# Mutating a minibinder against a DUF3090 protein

The starting design was a 79-residue minibinder that lay along an exposed strand of its target, a DUF3090 domain-containing protein from Propionibacteriaceae. All structures and binding outcomes described here were predicted by computer, and none was measured in the laboratory.

Target sequence: MMLEFDRPDRCVVGTVGQPGNRLFLIQVAQGGQLAAVALEKQQAQLLGVRVAEVLDQLADLGHDVPPEQAPADMGPLDAPVNVDFRAAAIGLAWDSDSQRLVLELFSVEADEYSGENSLLQVRLTPAMAREFSGRAAVIVASGRPACPACGQPLDPGGHICPRANGYRGDLFS

Starting binder sequence: MSKKKLQVLGMIPPDYENGGKVISIPAPGKIEQTVEEMTKNIDEMIKELEELEKKGEISKKLADLVIKRLKEIKKEINQ

Predicted complex (target, then binder):
Amino acid sequence: MMLEFDRPDRCVVGTVGQPGNRLFLIQVAQGGQLAAVALEKQQAQLLGVRVAEVLDQLADLGHDVPPEQAPADMGPLDAPVNVDFRAAAIGLAWDSDSQRLVLELFSVEADEYSGENSLLQVRLTPAMAREFSGRAAVIVASGRPACPACGQPLDPGGHICPRANGYRGDLFS
Amino acid sequence: MSKKKLQVLGMIPPDYENGGKVISIPAPGKIEQTVEEMTKNIDEMIKELEELEKKGEISKKLADLVIKRLKEIKKEINQ
């Protein structure tokens, strides 16, 4: 139902699949918990732009916000890459109590028994949000696919997937 | 437990609902608003969503989903 990440260790855009058949994901990690939400390329692109705009507004108001710079974390998605749901909408909010930018990703499909839509909520510091935005721009522009089992980018030289076992490919939709 | 006072900054629907175009619905106004200002801006976003649905630019199902969440946030910030 609700996946809440109030102090995530990592929140990144990545892809799985091959050119022409790529699935974009937002993956969030916190203390051994891992979640991934599928989204459209254009949603990922626009979200990155909107986050950057919000960060600029925060900087203008005197908040300690890192400057726009190349993302430090272009590493692969954390394994295993399991898609929890597909985002029907993405909310962006500011939480003044925690001083964090809030991403909300939720499905239009309600759970069959509860009747509730799935929601992933993530609270990012301005530094983490800057990193998220910069990586989103790079991933959208590059289009490099990630390994569906472990989430590592598929470089031209390939890679050996340490987490191929347990991968469930029928959840790509 | 502290209250969660969220200032909505925008919503981004998927492109499959508007014929392949992604729509951004930004919240009007500046960051760091009063509860009164946040409430007014949520009401304006709801009105815009209703107009987009009337024009067929987003589906009723998607508009209802986003409006439901906006109303939940509005309730929380006013408590």
């Amino acid at each position: 139902m609700m996946l809440e990440f109030d102090r995530p260790d990592r929140c990144v855009v990545g892809t799985v699949g091959q050119p022409g058949n790529r699935l974009f994901l937002i993956q969030v990690a916190q203390g051994g918990q891992l979640a991934a939400v599928a989204l459209e390329k254009q949603q990922a692109q626009l979200l990155g732009v909107r986050v950057a705009e919000v960060l600029d507004q925060l900087a203008d108001l005197g908040h300690d916000v890192p400057p726009e710079q190349a993302p430090a974390d272009m590493g692969p998605l954390d394994a295993p890459v399991n898609v929890d749901f597909r985002a029907a909408a993405i909310g962006l909010a500011w939480d003044s109590d925690s001083q964090r930018l809030v991403l909300e990703l939720f499905s239009v499909e309600a759970d069959e028994y509860s009747g509730e839509n799935s929601l992933l909520q993530v609270r990012l510091t301005p530094a983490m949000a800057r990193e998220f935005s910069g990586r989103a721009a790079v991933i959208v522009a590059s289009g490099r696919p990630a390994c569906p089992a472990c989430g590592q980018p598929l470089d031209p030289g390939g890679h050996i997937c340490p987490r191929a076992n347990g991968y469930r490919g029928d959840l790509f939709s | 437990m502290s209250k969660k006072k969220l200032q909505v900054l925008g919503m981004i629907p998927p492109d499959y609902e508007n014929g392949g175009k992604v729509i951004s619905i930004p919240a009007p106004g500046k960051i760091e608003q009063t509860v009164e200002e946040m409430t007014k801006n949520i009401d304006e976003m709801i009105k815009e969503l209703e107009e987009l649905e009337k024009k067929g630019e987003i589906s009723k199902k998607l508009a209802d989903l986003v409006i439901k969440r906006l109303k939940e946030i509005k309730k929380e910030i006013n408590q």

The binder's first strand formed backbone hydrogen bonds with target Ile90, Leu92 and Trp94. On one side, its second strand and the following loop met a target helix. On the other, its second helix rested against target Phe106 and Val108.

## 1. K3R and L65A

Binder Lys3 only grazed target Asp97, whereas binder Leu65 lay against target Phe106, Val108 and Asn117. Mutating both made the modelled interaction much weaker. Arg3 stayed peripheral, and Ala65 scarcely reached the target. Lost hydrophobic packing was the likelier cause, although neither mutation was tested alone.

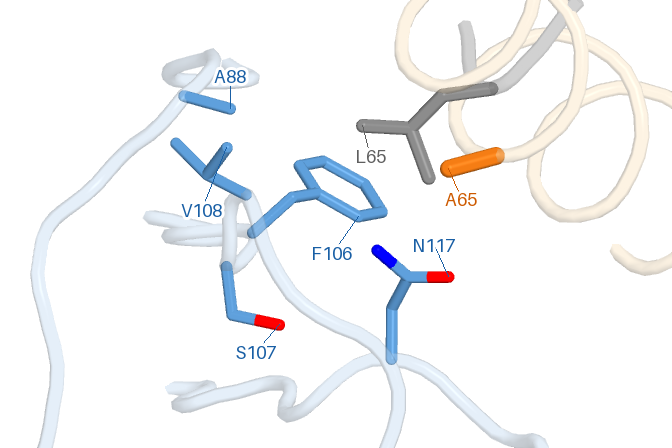
L65A beside target Phe106, Val108 and Asn117, with the old side chain gray, the new one orange and target residues blue. Dashes in these pictures mark polar contacts in a single prediction; a bond that most other predictions lack is treated as absent in the text.

## 2. S24P

Ser24, in the binder's second strand, brushed target Arg50. The proline mutant ranked far lower than the start. Pro24 made no lasting target contact, and contacts shifted elsewhere. Proline lacks a backbone amide hydrogen and may have distorted the strand.

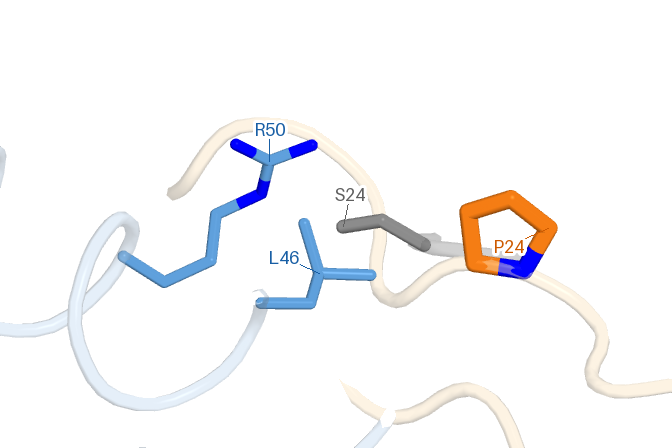
S24P near target Leu46 and Arg50.

## 3. M11R and S24P

This mutant combined the same proline with arginine in place of binder Met11, which touched target Gly91 and Phe106. The pair was predicted to be very harmful. No reliable binding arrangement emerged, and since S24P was damaging alone, arginine's share remained unknown.

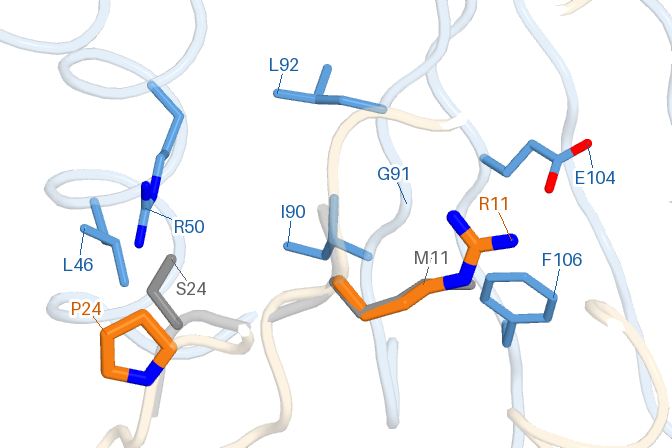
M11R and S24P with target Arg50, Gly91 and Phe106.

## 4. D15E and K61E

Binder Asp15 sat against the similarly charged target Glu40, and binder Lys61 against target Val108. With glutamate at both positions, the design ranked much lower. Glu15 remained near the like charge, while both positions lost packing, which may explain the decline.

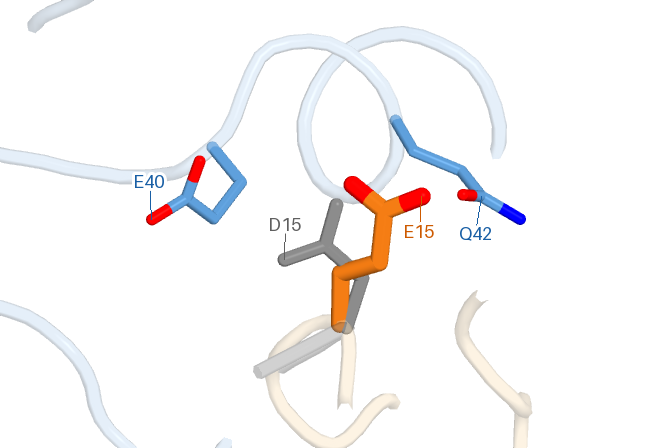
D15E beside target Glu40 and Gln42.

## 5. V8Y and G10F

In the binder's first strand, Val8 lightly touched target Leu92 and Ala93, while Gly10 paired with the target backbone at Leu92. Two aromatic replacements weakened the modelled interaction. Tyr8 packed against target Ala93 and Phe10 against target Gly91 and Phe106, but position 10 lost its backbone hydrogen bond. Disturbed strand pairing probably outweighed the added packing.

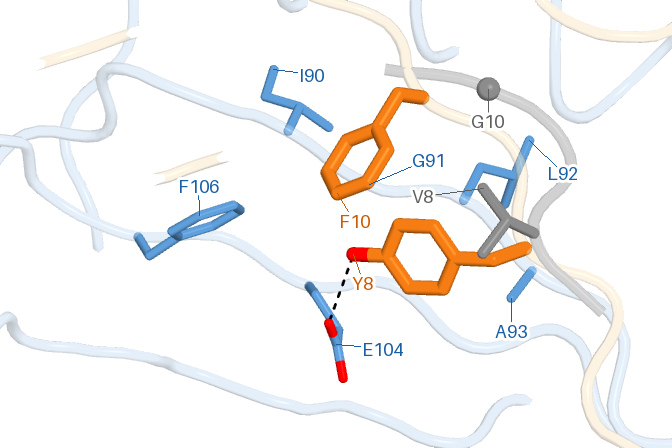
V8Y and G10F with target Gly91, Leu92, Ala93 and Phe106.

## 6. Y16D

Tyr16, in a binder loop, leaned on target Arg86. Aspartate here was predicted to be strongly harmful. Despite a charge complementary to arginine, it held no stable contact, suggesting that the ring's reach and broad surface mattered more.

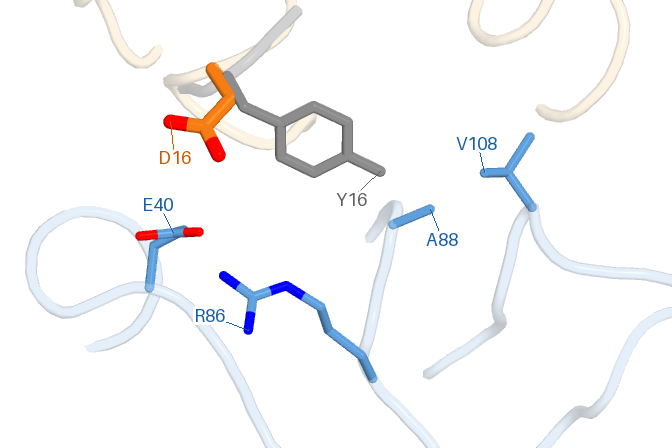
Y16D near target Glu40, Arg86 and Ala88.

## 7. I12T and K61Y

Binder Ile12 nestled against target Gln43, Leu46 and Leu47 and paired with target Ile90; binder Lys61 touched target Val108. The double mutant ranked far lower. Tyr61 gained hydrogen bonds to target Val108 and Asn117, but Thr12 lost both packing and backbone pairing. Small, polar threonine probably suited this largely hydrophobic site poorly.

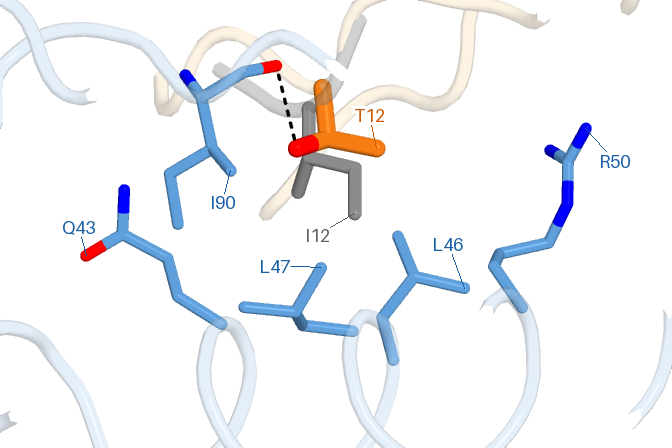
I12T among target Gln43, Leu46, Leu47 and Ile90.

## 8. L62K and R69F

On the binder's second helix, Leu62 contacted target Ala88, while Arg69 formed a salt bridge with target Glu104 and lay on target Phe106. The modelled interaction became much weaker when both were replaced. Phe69 kept the packing without the bridge, and Lys62 found no steady partner. Either loss could have been responsible.

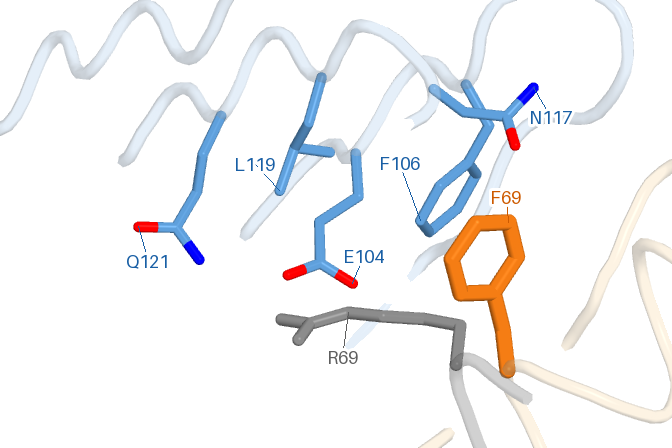
R69F beside target Glu104 and Phe106.

## 9. V8I

This mutation added one carbon to binder Val8, which skimmed target Leu92 and Ala93. The mutant ranked lower. Isoleucine touched the same residues just as lightly, so the contacts offered no clear explanation.

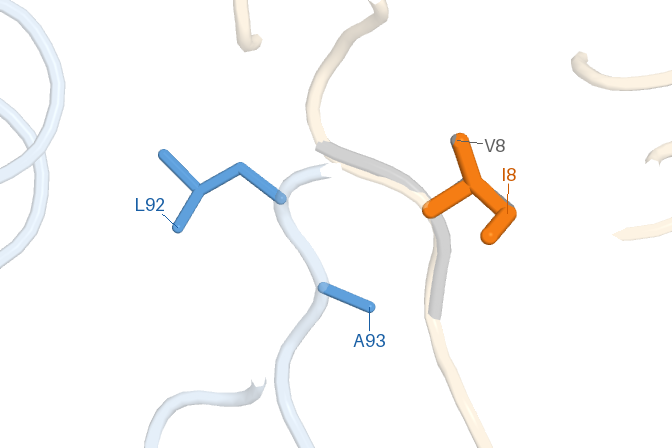
V8I near target Leu92 and Ala93.

## 10. Q7R and R69G

Binder Gln7 paired through its backbone with target Trp94, and binder Arg69 engaged target Glu104 and Phe106. Together, these mutations were predicted to be highly harmful, and the binder could not be placed with confidence. Glycine removed the bridging side chain and may have loosened the helix, though Q7R could also have contributed.

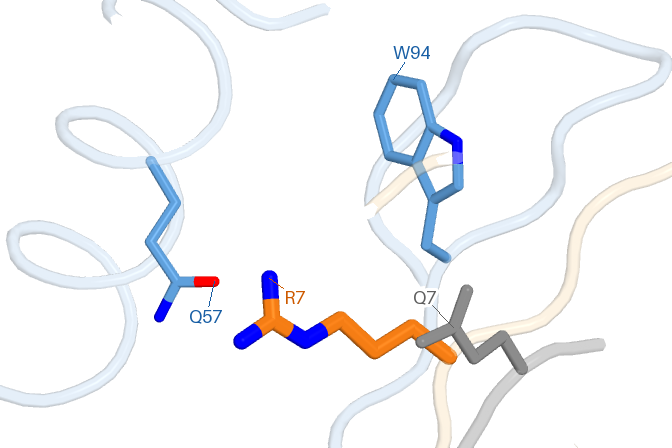
Q7R near target Gln57 and Trp94, with the mutant superimposed on the earlier design's pose.

## 11. L9E

Binder Leu9 sat among target Val54, Leu92, Ala93 and Trp94, with its backbone bonded to that of Leu92. Glutamate made the modelled interaction far weaker and left the binder's position uncertain. Burying a charge in this hydrophobic patch was probably too costly.

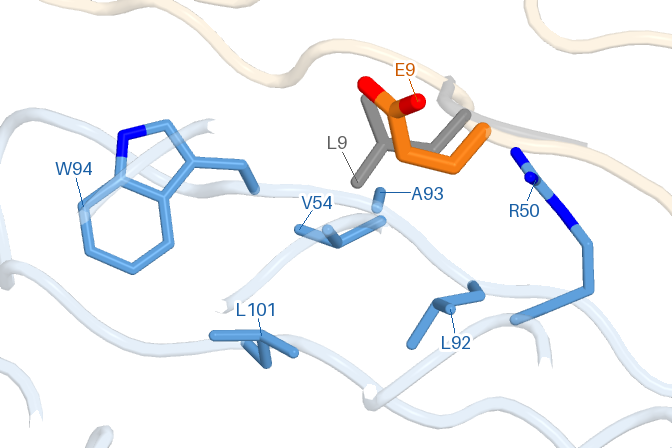
L9E with target Val54, Leu92, Ala93 and Trp94.

## 12. G10D and P13M

The start was still the best design so far. Its Gly10 offered target Leu92 only backbone pairing, and its Pro13 grazed target Gln43, Ala88 and Ala89. This mutant ranked far higher, and both mutations were carried forward. Asp10 preserved the pairing while adding packing and a salt bridge with target Arg50, and Met13 settled against target Ala89. Charge complementarity, extra packing and removal of a strand proline could all have helped, but their shares were not separated.

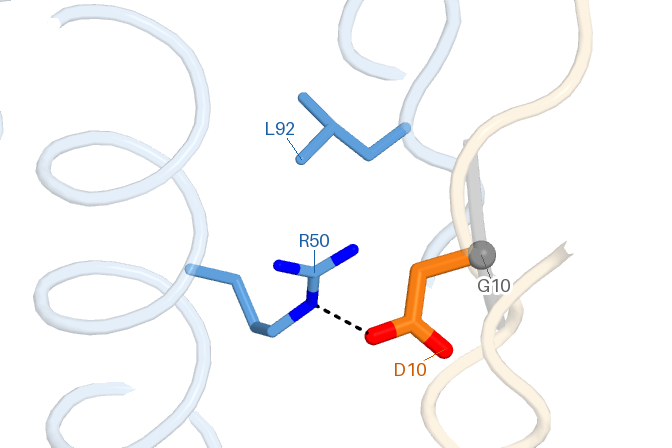
G10D beside target Arg50 and Leu92.

## 13. P14A

Binder Pro14 rested on target Gln43 and Ala88. With alanine, the modelled interaction grew stronger, making this the best design so far. Ala14 formed a backbone hydrogen bond with target Ala88, probably because it supplied the amide hydrogen that proline lacked. Nearby, binder Ile12 gained a hydrogen bond to target Gln43, and binder Tyr16 one to target Glu40.

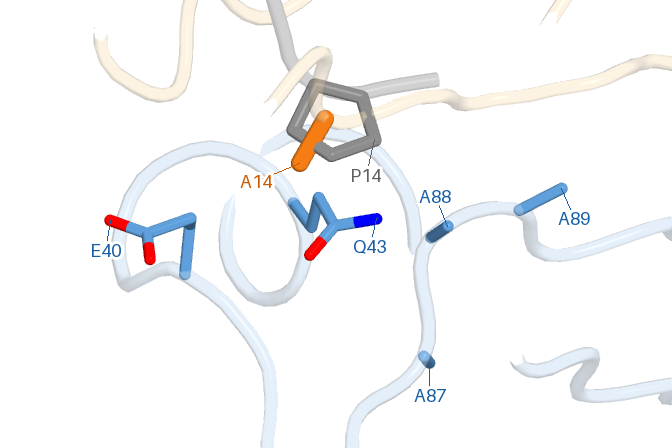
P14A with target Glu40, Gln43 and Ala88.

## 14. V22Y and E32I

Binder Val22 now contacted target Glu40, Gln42 and Gln43, while binder Glu32 touched target Leu61 and hydrogen-bonded to target His63. The mutant ranked lower than the best design so far. Tyr22 gained no partners, Ile32 lost the hydrogen bond, and the new bonds from binder Ile12 and Tyr16 disappeared. The bulky ring may have displaced its neighbours, although its effect was not isolated.

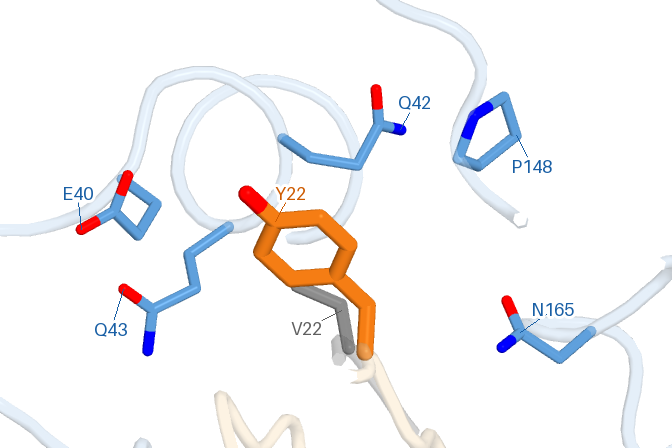
V22Y near target Glu40, Gln42 and Gln43, with the old binder superimposed on the new pose.

## 15. D10H and E32K

These mutations replaced two binder acids: Asp10, bridged to target Arg50, and Glu32, bonded to target His63. The pair was predicted to be harmless but brought no gain and was not kept. His10 retained packing against target Arg50 and its backbone pairing, while Lys32 lay against target Leu61 and His63. Neither lost polar interaction therefore seemed essential, though opposing effects could have cancelled.

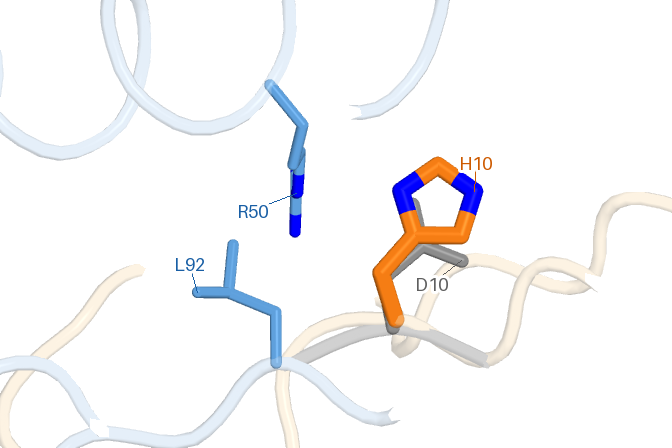
D10H beside target Arg50 and Leu92.

## 16. M13K and E57K

Binder Met13 touched target Ala89, whereas binder Glu57, in a loop, had no regular target partner. Lysine at both sites weakened the modelled interaction greatly. Lys13 still reached target Ala89 and Lys57 remained unengaged, though binder Tyr16 traded its bond with target Glu40 for one with target Ala87. These contacts did not readily explain so large a drop.

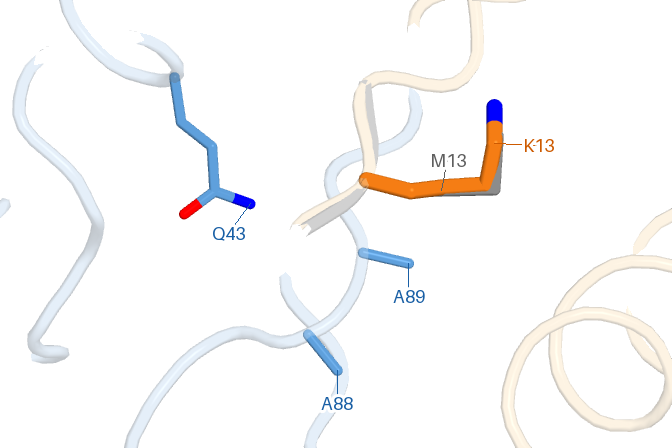
M13K near target Gln43, Ala88 and Ala89.

## The final design and the target's preferences

Mutant 13, carrying G10D, P13M and P14A, was the best overall. It ranked far higher than the start, with a confidently predicted interface.

Final binder sequence: MSKKKLQVLDMIMADYENGGKVISIPAPGKIEQTVEEMTKNIDEMIKELEELEKKGEISKKLADLVIKRLKEIKKEINQ

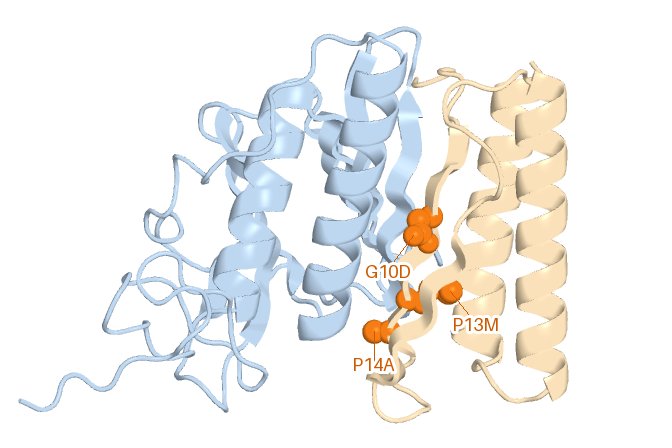
The final complex, with the target pale blue, the binder pale orange and the side chains changed from the start as orange spheres.

The predictions favored a binder whose first strand paired with the target backbone from Ala88 to Trp94. Along that binder strand, they favored hydrophobic Leu9 and Ile12, methionine at 13, and alanine over proline at 14. Position 10 accommodated aspartate or histidine, both of which reached target Arg50 while preserving the pairing.

Around the strand, the preferred binder kept compact valines at 8 and 22, aromatic Tyr16, hydrophobic Leu62 and Leu65, and positive Arg69 opposite target Glu104, although much of this evidence came from paired mutations. The predictions argued against a charge at binder position 9, a small polar residue at 12, proline at 24, and extra packing bought at the expense of backbone hydrogen bonds.